Interviewer: What surface does this minibinder cover on its target, an Asp23/Gls24 family protein from Micromonospora?

The target sequence: MTTRPSTGTNPGTGLATGTTGSERRPGDAADVARIAVQAASLVPGVSVVRPAAVRLDDRSVGLDLHLITWYGHSVPTIAETVRAVVADRVTAQTGLTVAVVTVTVDDLLVPGVDGPGAGTAAPEDG

The starting binder: NRRLVGAMYQLVEAMAVHDPEVARRHLRIADAARRNIDRLSRAELIRILERFKAALRELNRRYGPFPPPANQ

Computed backbone of the complex, before any changes:
Amino acid sequence: MTTRPSTGTNPGTGLATGTTGSERRPGDAADVARIAVQAASLVPGVSVVRPAAVRLDDRSVGLDLHLITWYGHSVPTIAETVRAVVADRVTAQTGLTVAVVTVTVDDLLVPGVDGPGAGTAAPEDG
Amino acid sequence: NRRLVGAMYQLVEAMAVHDPEVARRHLRIADAARRNIDRLSRAELIRILERFKAALRELNRRYGPFPPPANQ
Repeated sequence: MTTRPSTGTNPGTGLATGTTGSERRPGDAADVARIAVQAASLVPGVSVVRPAAVRLDDRSVGLDLHLITWYGHSVPTIAETVRAVVADRVTAQTGLTVAVVTVTVDDLLVPGVDGPGAGTAAPEDG
Repeated sequence: NRRLVGAMYQLVEAMAVHDPEVARRHLRIADAARRNIDRLSRAELIRILERFKAALRELNRRYGPFPPPANQ
């Protein structure tokens, strides 16, 4: 005669902050930076996006982006597209006002010259 | 090698956003590389291209990011 029903006491209603270790707020600088980099990376012709510099004010954000692009795409056009896409995505996902997005293109890569694709002597050593 | 020359022209387009005079000087170099493409090695073309990339980076330092959106 032994009933041990107490396998799971779950009173934790609201007061236990055990799941609140993630104090994520909309507009956290790290979240904004990830959103910006992801959005920029989806633009055709973008090869590398450096970590975004984010400046948060009360209700607005400034973003500074540095890109590396692929040959075959107009650099000024990519910059304009990235500015627009990043501003739209950050606003949509965070609700912040994007005051400015600046874009600088640091390099232009040629496939087979600047990237992986010139490795002829493949490492066969296993 | 034609892609290397093509990349020179695309960098000239980017330079022209900042400084058309610098772009025009580099356009002449790209034209010469195109005319001599059969005489120039891949390594020589890469060195020329690296000069174009450096010029763009210098313009970025001098003039800042690509121009802001219109009306600002």

Designer: Binder helix 1 covers the target's Y71 loop and the helix bearing V75 and P76. Helix 3 and the tail follow a target strand, V103 to L108, and the loop carrying D114. Every structure and outcome here is predicted rather than measured.

Interviewer: Step 1 changes the binder's R to F at position 3 and E to F at position 13. Is predicted binding worse?

Designer: Yes, far worse. In helix 1, R3 rests against target Y71, while E13 hydrogen-bonds to target S74. Phenylalanine cannot make that bond, a possible cause, but the variant cannot be placed reliably. The start remains the incumbent, the best design so far.

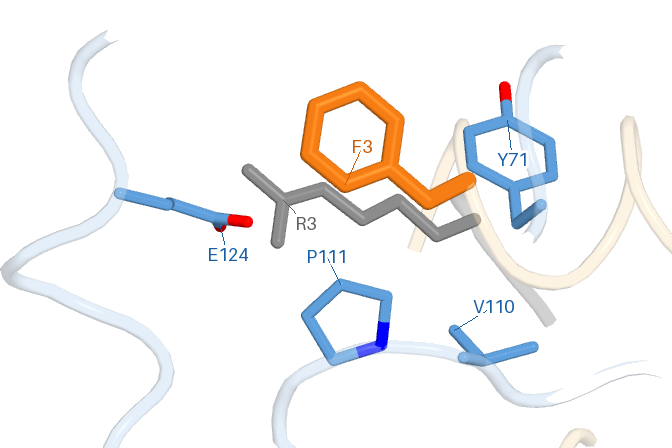
R to F at position 3 near target Y71 and V110, with the old side chain gray, the new orange and target residues blue. Here and below, any dashes link polar atoms that lie close in one sampled model; the text counts only contacts that most of the models share.

Interviewer: In which direction do N to Q at position 60 and A to L at position 70 push binding?

Designer: Nowhere much in the prediction, so neither stays. In helix 3, the longer Q60 keeps the hydrogen bond to target V105's backbone and adds packing there, but binder P67 loses its bond to target R83. Tail position 70 makes no lasting contact.

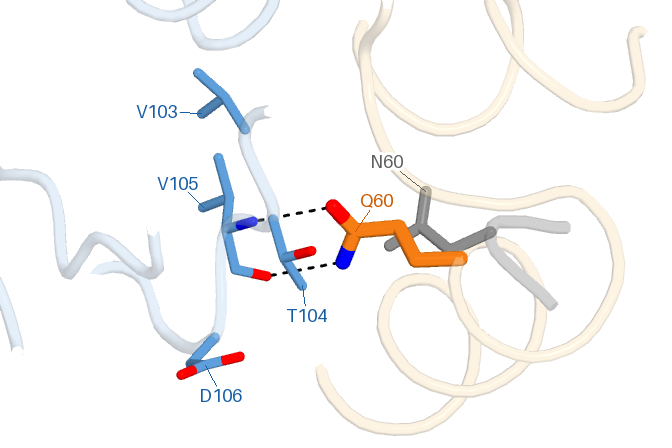
N to Q at position 60, beside target T104 and V105.

Interviewer: Could N to Y at position 60 and P to Q at position 65 give a tighter hold?

Designer: No, a far looser predicted hold. N60 and P65 originally lie along the target strand, at T104 and T102. A bulky ring may fit poorly there, but no dependable pose shows which replacement hurts.

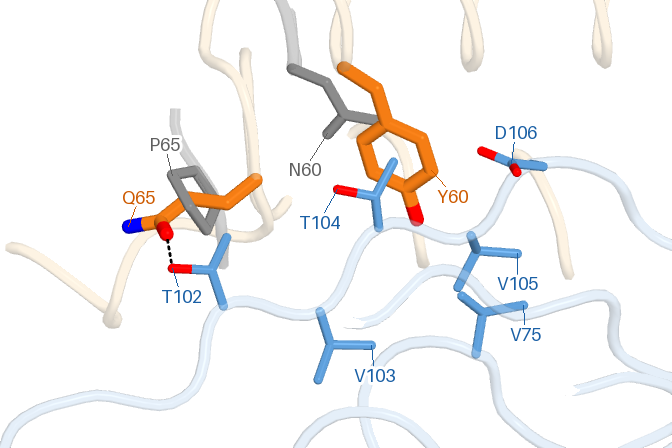
N to Y at position 60 and P to Q at position 65, along target T102 to D106.

Interviewer: After G to W at position 6 and Q to I at position 10, does the binder attach better?

Designer: No, it is expected to attach less well. In helix 1, I10 still meets target Y71 and adds L108, but loses glutamine's hydrogen bonds to the target backbone at G72 and H73. W6 finds no steady partner. The added packing may not repay those bonds.

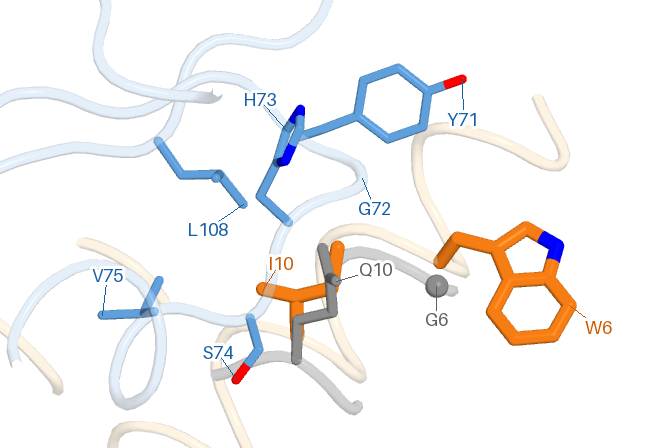
Q to I at position 10 and G to W at position 6, near target Y71, G72 and H73.

Interviewer: What's the binding outcome of R to I at position 3 and V to I at position 22?

Designer: No meaningful predicted shift, so both are dropped. I3 touches target Y71 as arginine does, suggesting this contact needs no charge. Position 22, in helix 2, stays off the interface.

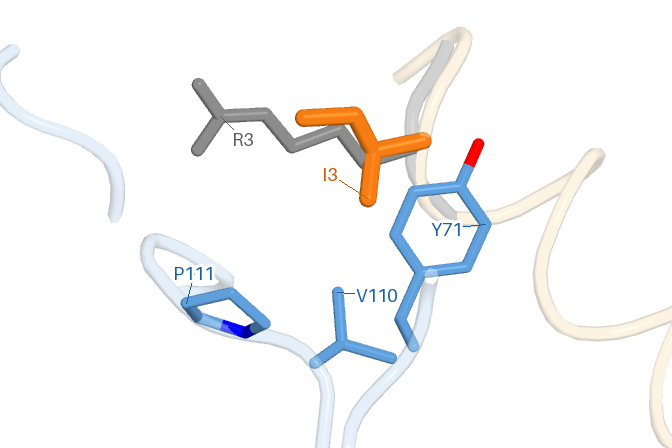
R to I at position 3, beside target Y71.

Interviewer: So if I introduce Q to E at position 10 and L to Y at position 49, does binding go down?

Designer: Yes, predicted binding drops. In helix 3, Y49 gains packing and hydrogen bonds to target L108 and D114, but E10 loses the bond to target H73. Glutamate, like isoleucine, lacks the amide donor that this backbone seems to favor.

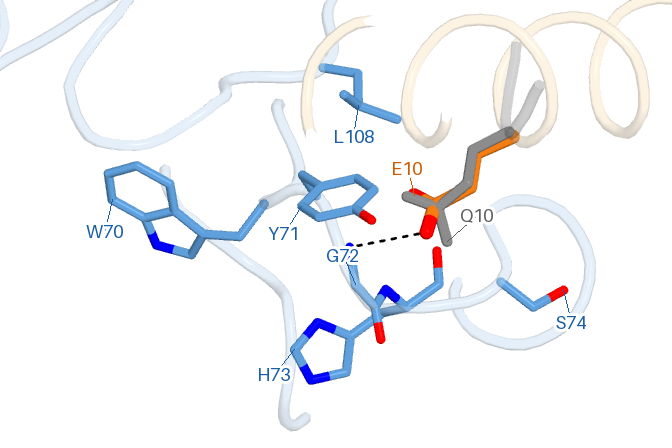
Q to E at position 10, near target G72 and H73.

Interviewer: Is the variant with R to Q at position 24 and N to Q at position 60 worse than the incumbent?

Designer: No, they're computed to be comparable, and the start stays. Q60 again adds packing against target V105 without evident benefit, and position 24 has no steady contact.

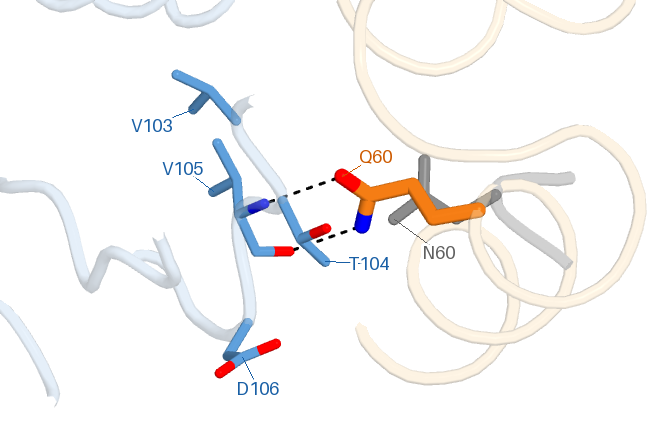
N to Q at position 60, with target V103 to D106.

Interviewer: Which way do E to L at position 13 and P to E at position 67 push binding?

Designer: Sharply downward in the prediction. Leucine cannot reproduce E13's bond to target S74, and removing proline may loosen the tail where it bonds to target R83. Both are guesses, since the variant's placement is uncertain.

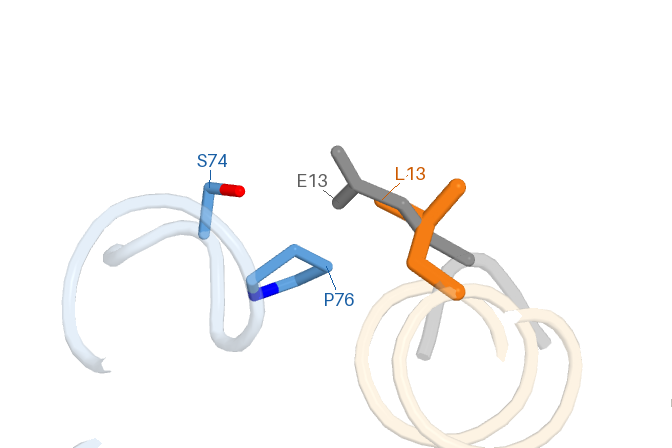
E to L at position 13, near target S74 and P76.

Interviewer: Could N to Q at position 60 and P to G at position 65 tighten the hold?

Designer: Yes, the modelled hold is tighter, and both enter the incumbent. Q60 packs against target V105, G65 only grazes the strand, and binder A7 now meets target Y71. Since earlier steps with Q60 come out level, glycine's flexibility may help the tail settle, alone or together with Q60.

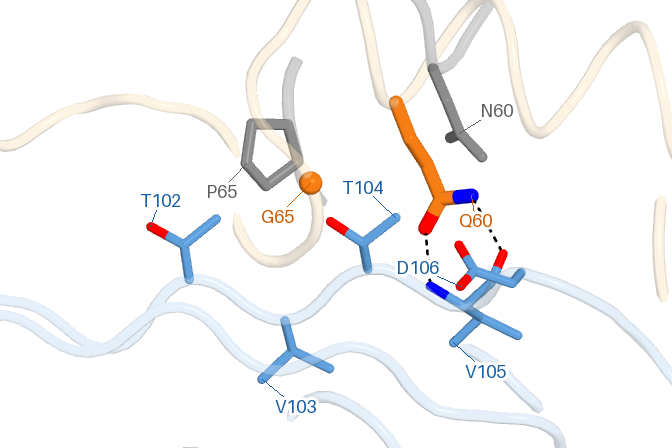
N to Q at position 60 and P to G at position 65, along target T102 to D106.

Interviewer: With A to I at position 14 and R to L at position 42, does it attach better?

Designer: No, far less well, as modelled. In helix 3, L42 loses arginine's bond to target G112. I14 still touches target V75, but neighboring binder E13 loses target S74 and P76, so the added bulk may displace helix 1.

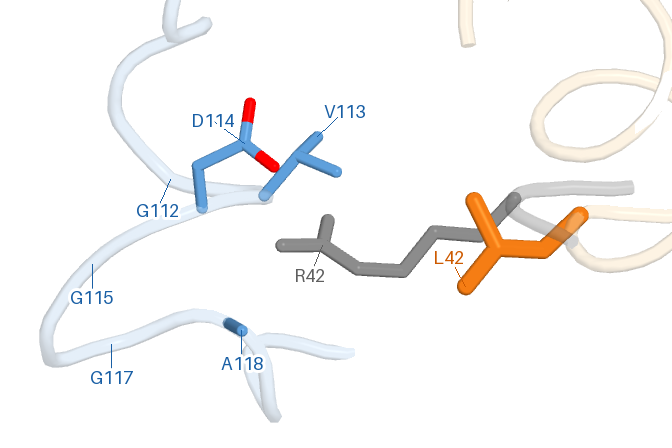
R to L at position 42, near target G112 and V113.

Interviewer: What comes of Q to L at position 60 and N to Y at position 71?

Designer: A reduction in predicted binding. L60 preserves the packing on target T104 and V105 but cannot hydrogen-bond to the backbone, a plausible cost. Binder position 71 loses only a faint contact.

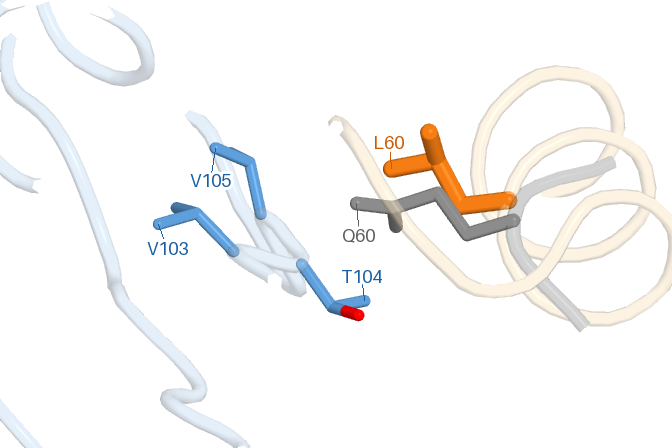
Q to L at position 60, beside target T104 and V105.

Interviewer: If I introduce A to T at position 7 and N to D at position 71, does binding go down?

Designer: Yes, it is predicted to drop. In helix 1, T7 trades target Y71 for L108 and V110, while binder D71 has no stable partner. These contacts don't clearly explain the loss.

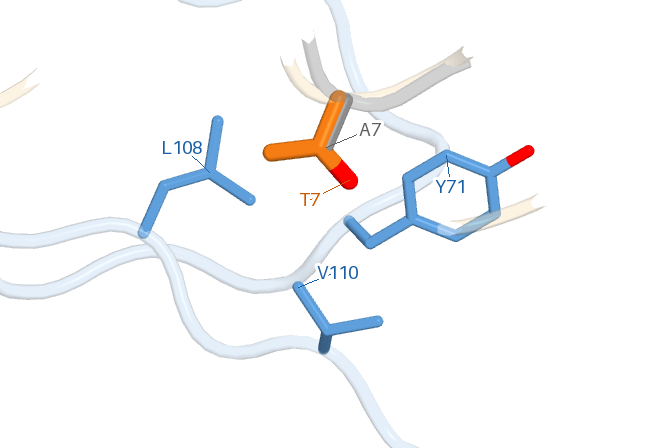
A to T at position 7, among target Y71, L108 and V110.

Interviewer: Is binding worse with N to I at position 1 and R to F at position 42?

Designer: Yes, the prediction is worse. F42 gives up the bond to target G112 and leans on target V113, which binder I46 stops touching. The ring may simply crowd out an existing contact. Position 1 stays unengaged.

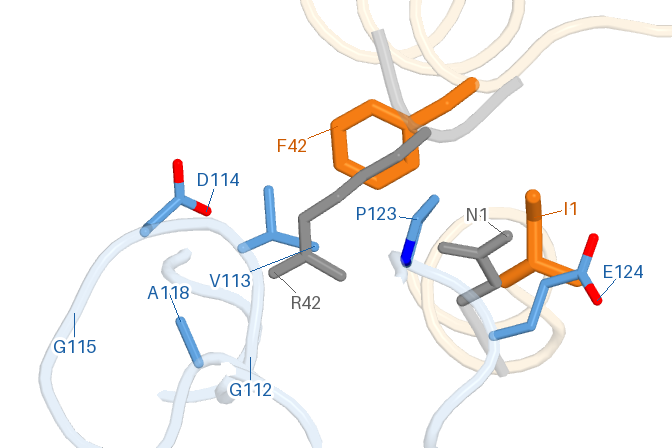
R to F at position 42 and N to I at position 1, with target G112, V113 and D114.

Interviewer: In which direction do L to R at position 49 and L to F at position 56 push binding?

Designer: Upward in the prediction, and both join the incumbent. These helix 3 leucines hardly engage the target. Now R49 forms a salt bridge with target D114, and F56 reaches the hydrophobic target pair V75 and V105. Either could supply the gain.

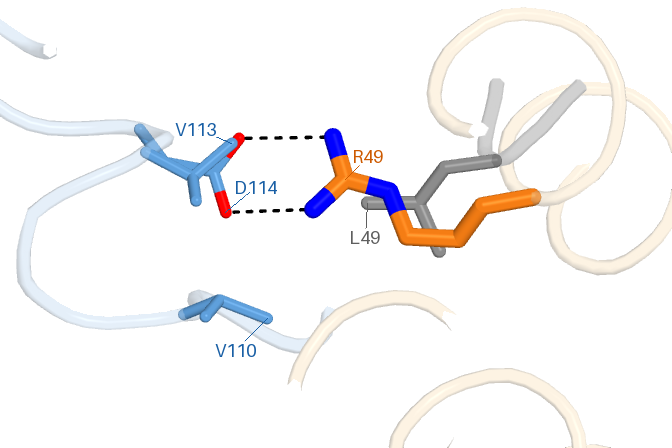
L to R at position 49, near target V110 and D114.

Interviewer: Could A to F at position 7 and K to D at position 53 give a tighter hold?

Designer: No, the expected hold is far looser, with no trustworthy pose. Binder K53 pairs with target D107, which aspartate would probably repel. A ring replacing the small, lightly touching A7 may also crowd the interface.

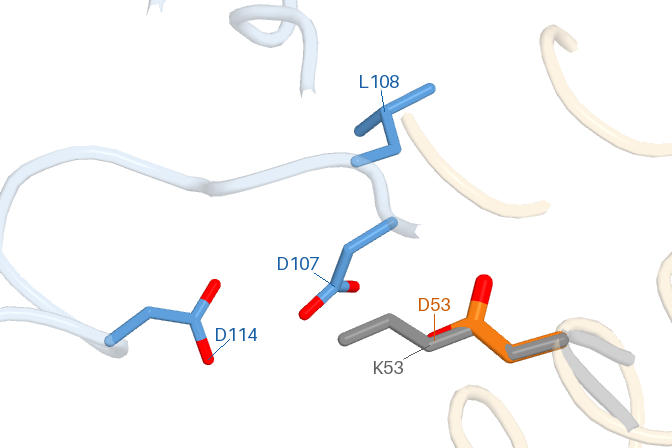
K to D at position 53, laid onto the earlier design's pose, near target D107 and D114.

Interviewer: After R to D at position 42 and F to Y at position 66, does it attach better?

Designer: Yes, it is predicted to, and both carry forward. In the tail, Y66 keeps phenylalanine's packing on target V75, P76, A79 and V103, and its backbone bond to V103. D42 loses the bond to target G112, so that bond appears dispensable. The contacts leave the gain unexplained.

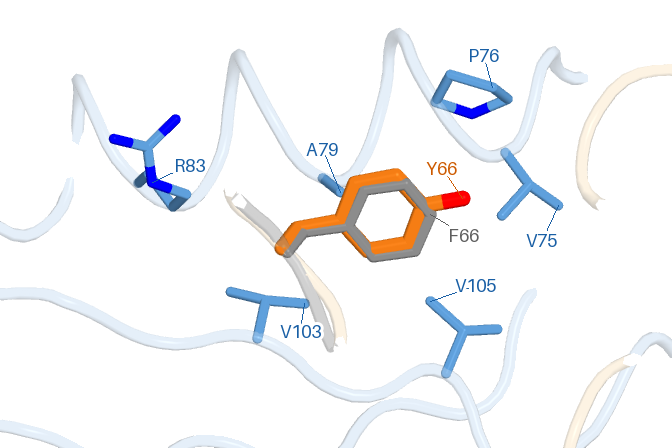
F to Y at position 66, among target V75, P76, A79 and V103.

Interviewer: What's the outcome of A to L at position 33 and D to R at position 42?

Designer: A large predicted reduction. The restored R42 only brushes target G112 and V113, and position 33 in helix 2 stays off the interface. The cause may lie within the binder's own fold, but contacts cannot tell us.

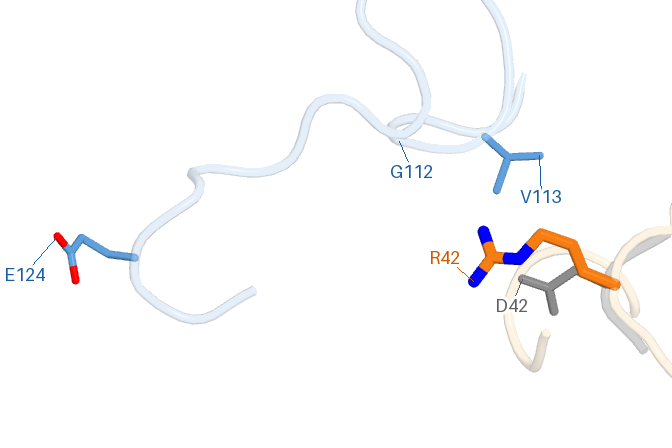
D to R at position 42, near target G112 and V113.

Interviewer: So with I to W at position 46 and K to R at position 53, does binding go down?

Designer: Yes, predicted binding drops steeply. W46 gains a hydrogen bond to target D114, but R53 lacks lysine's salt bridge to target D107, and binder R57 loses its bonds to target D106 and D107. The larger side chains may shift helix 3 despite the conserved charge.

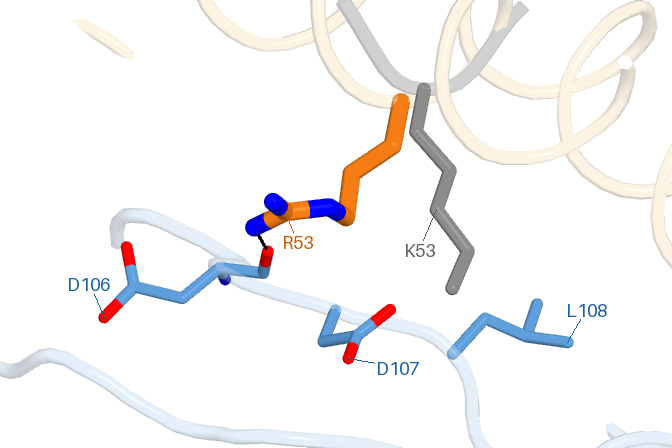
K to R at position 53, beside target D106, D107 and L108.

Interviewer: Which design is best overall?

Designer: The incumbent from step 16, predicted to bind far better than the start, with a confidently modelled interface. It carries D42, R49, F56, Q60, G65 and Y66.

Its sequence: NRRLVGAMYQLVEAMAVHDPEVARRHLRIADAARRNIDRLSDAELIRIRERFKAAFRELQRRYGGYPPPANQ

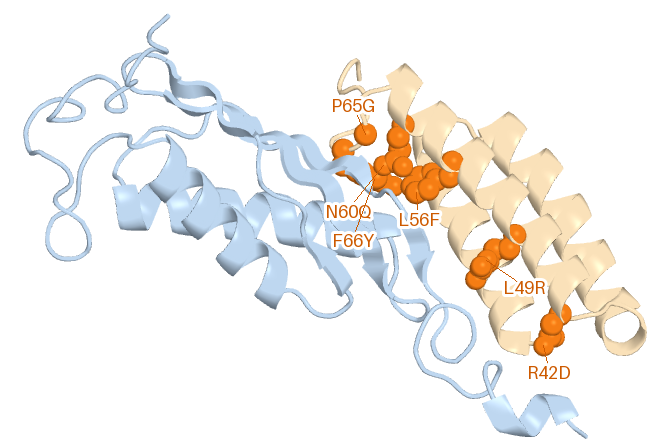
The final complex, with the target pale blue, the binder pale orange and side chains that differ from the start as orange spheres.

Interviewer: What does this target want from a binder?

Designer: The predictions favor amides that bond to its backbone: binder Q10 at target G72 and H73, and Q60 at target V105. They also favor E13 bonding to target S74, and a positive face on helix 3, with R49 at target D114 and K53 and R57 at target D107. Aromatic rings at binder positions 56 and 66 cover the hydrophobic patch around target V75. Binder G65 and D42 accompany gains for less clear reasons.

Because replacements come in pairs, blame is tentative. Still, the predictions favor keeping binder positions 7 and 14 small, avoiding hydrophobic side chains at 10, 13, 42 and 60, and keeping acids out of 10 and 53. Even arginine may be a poor substitute for K53.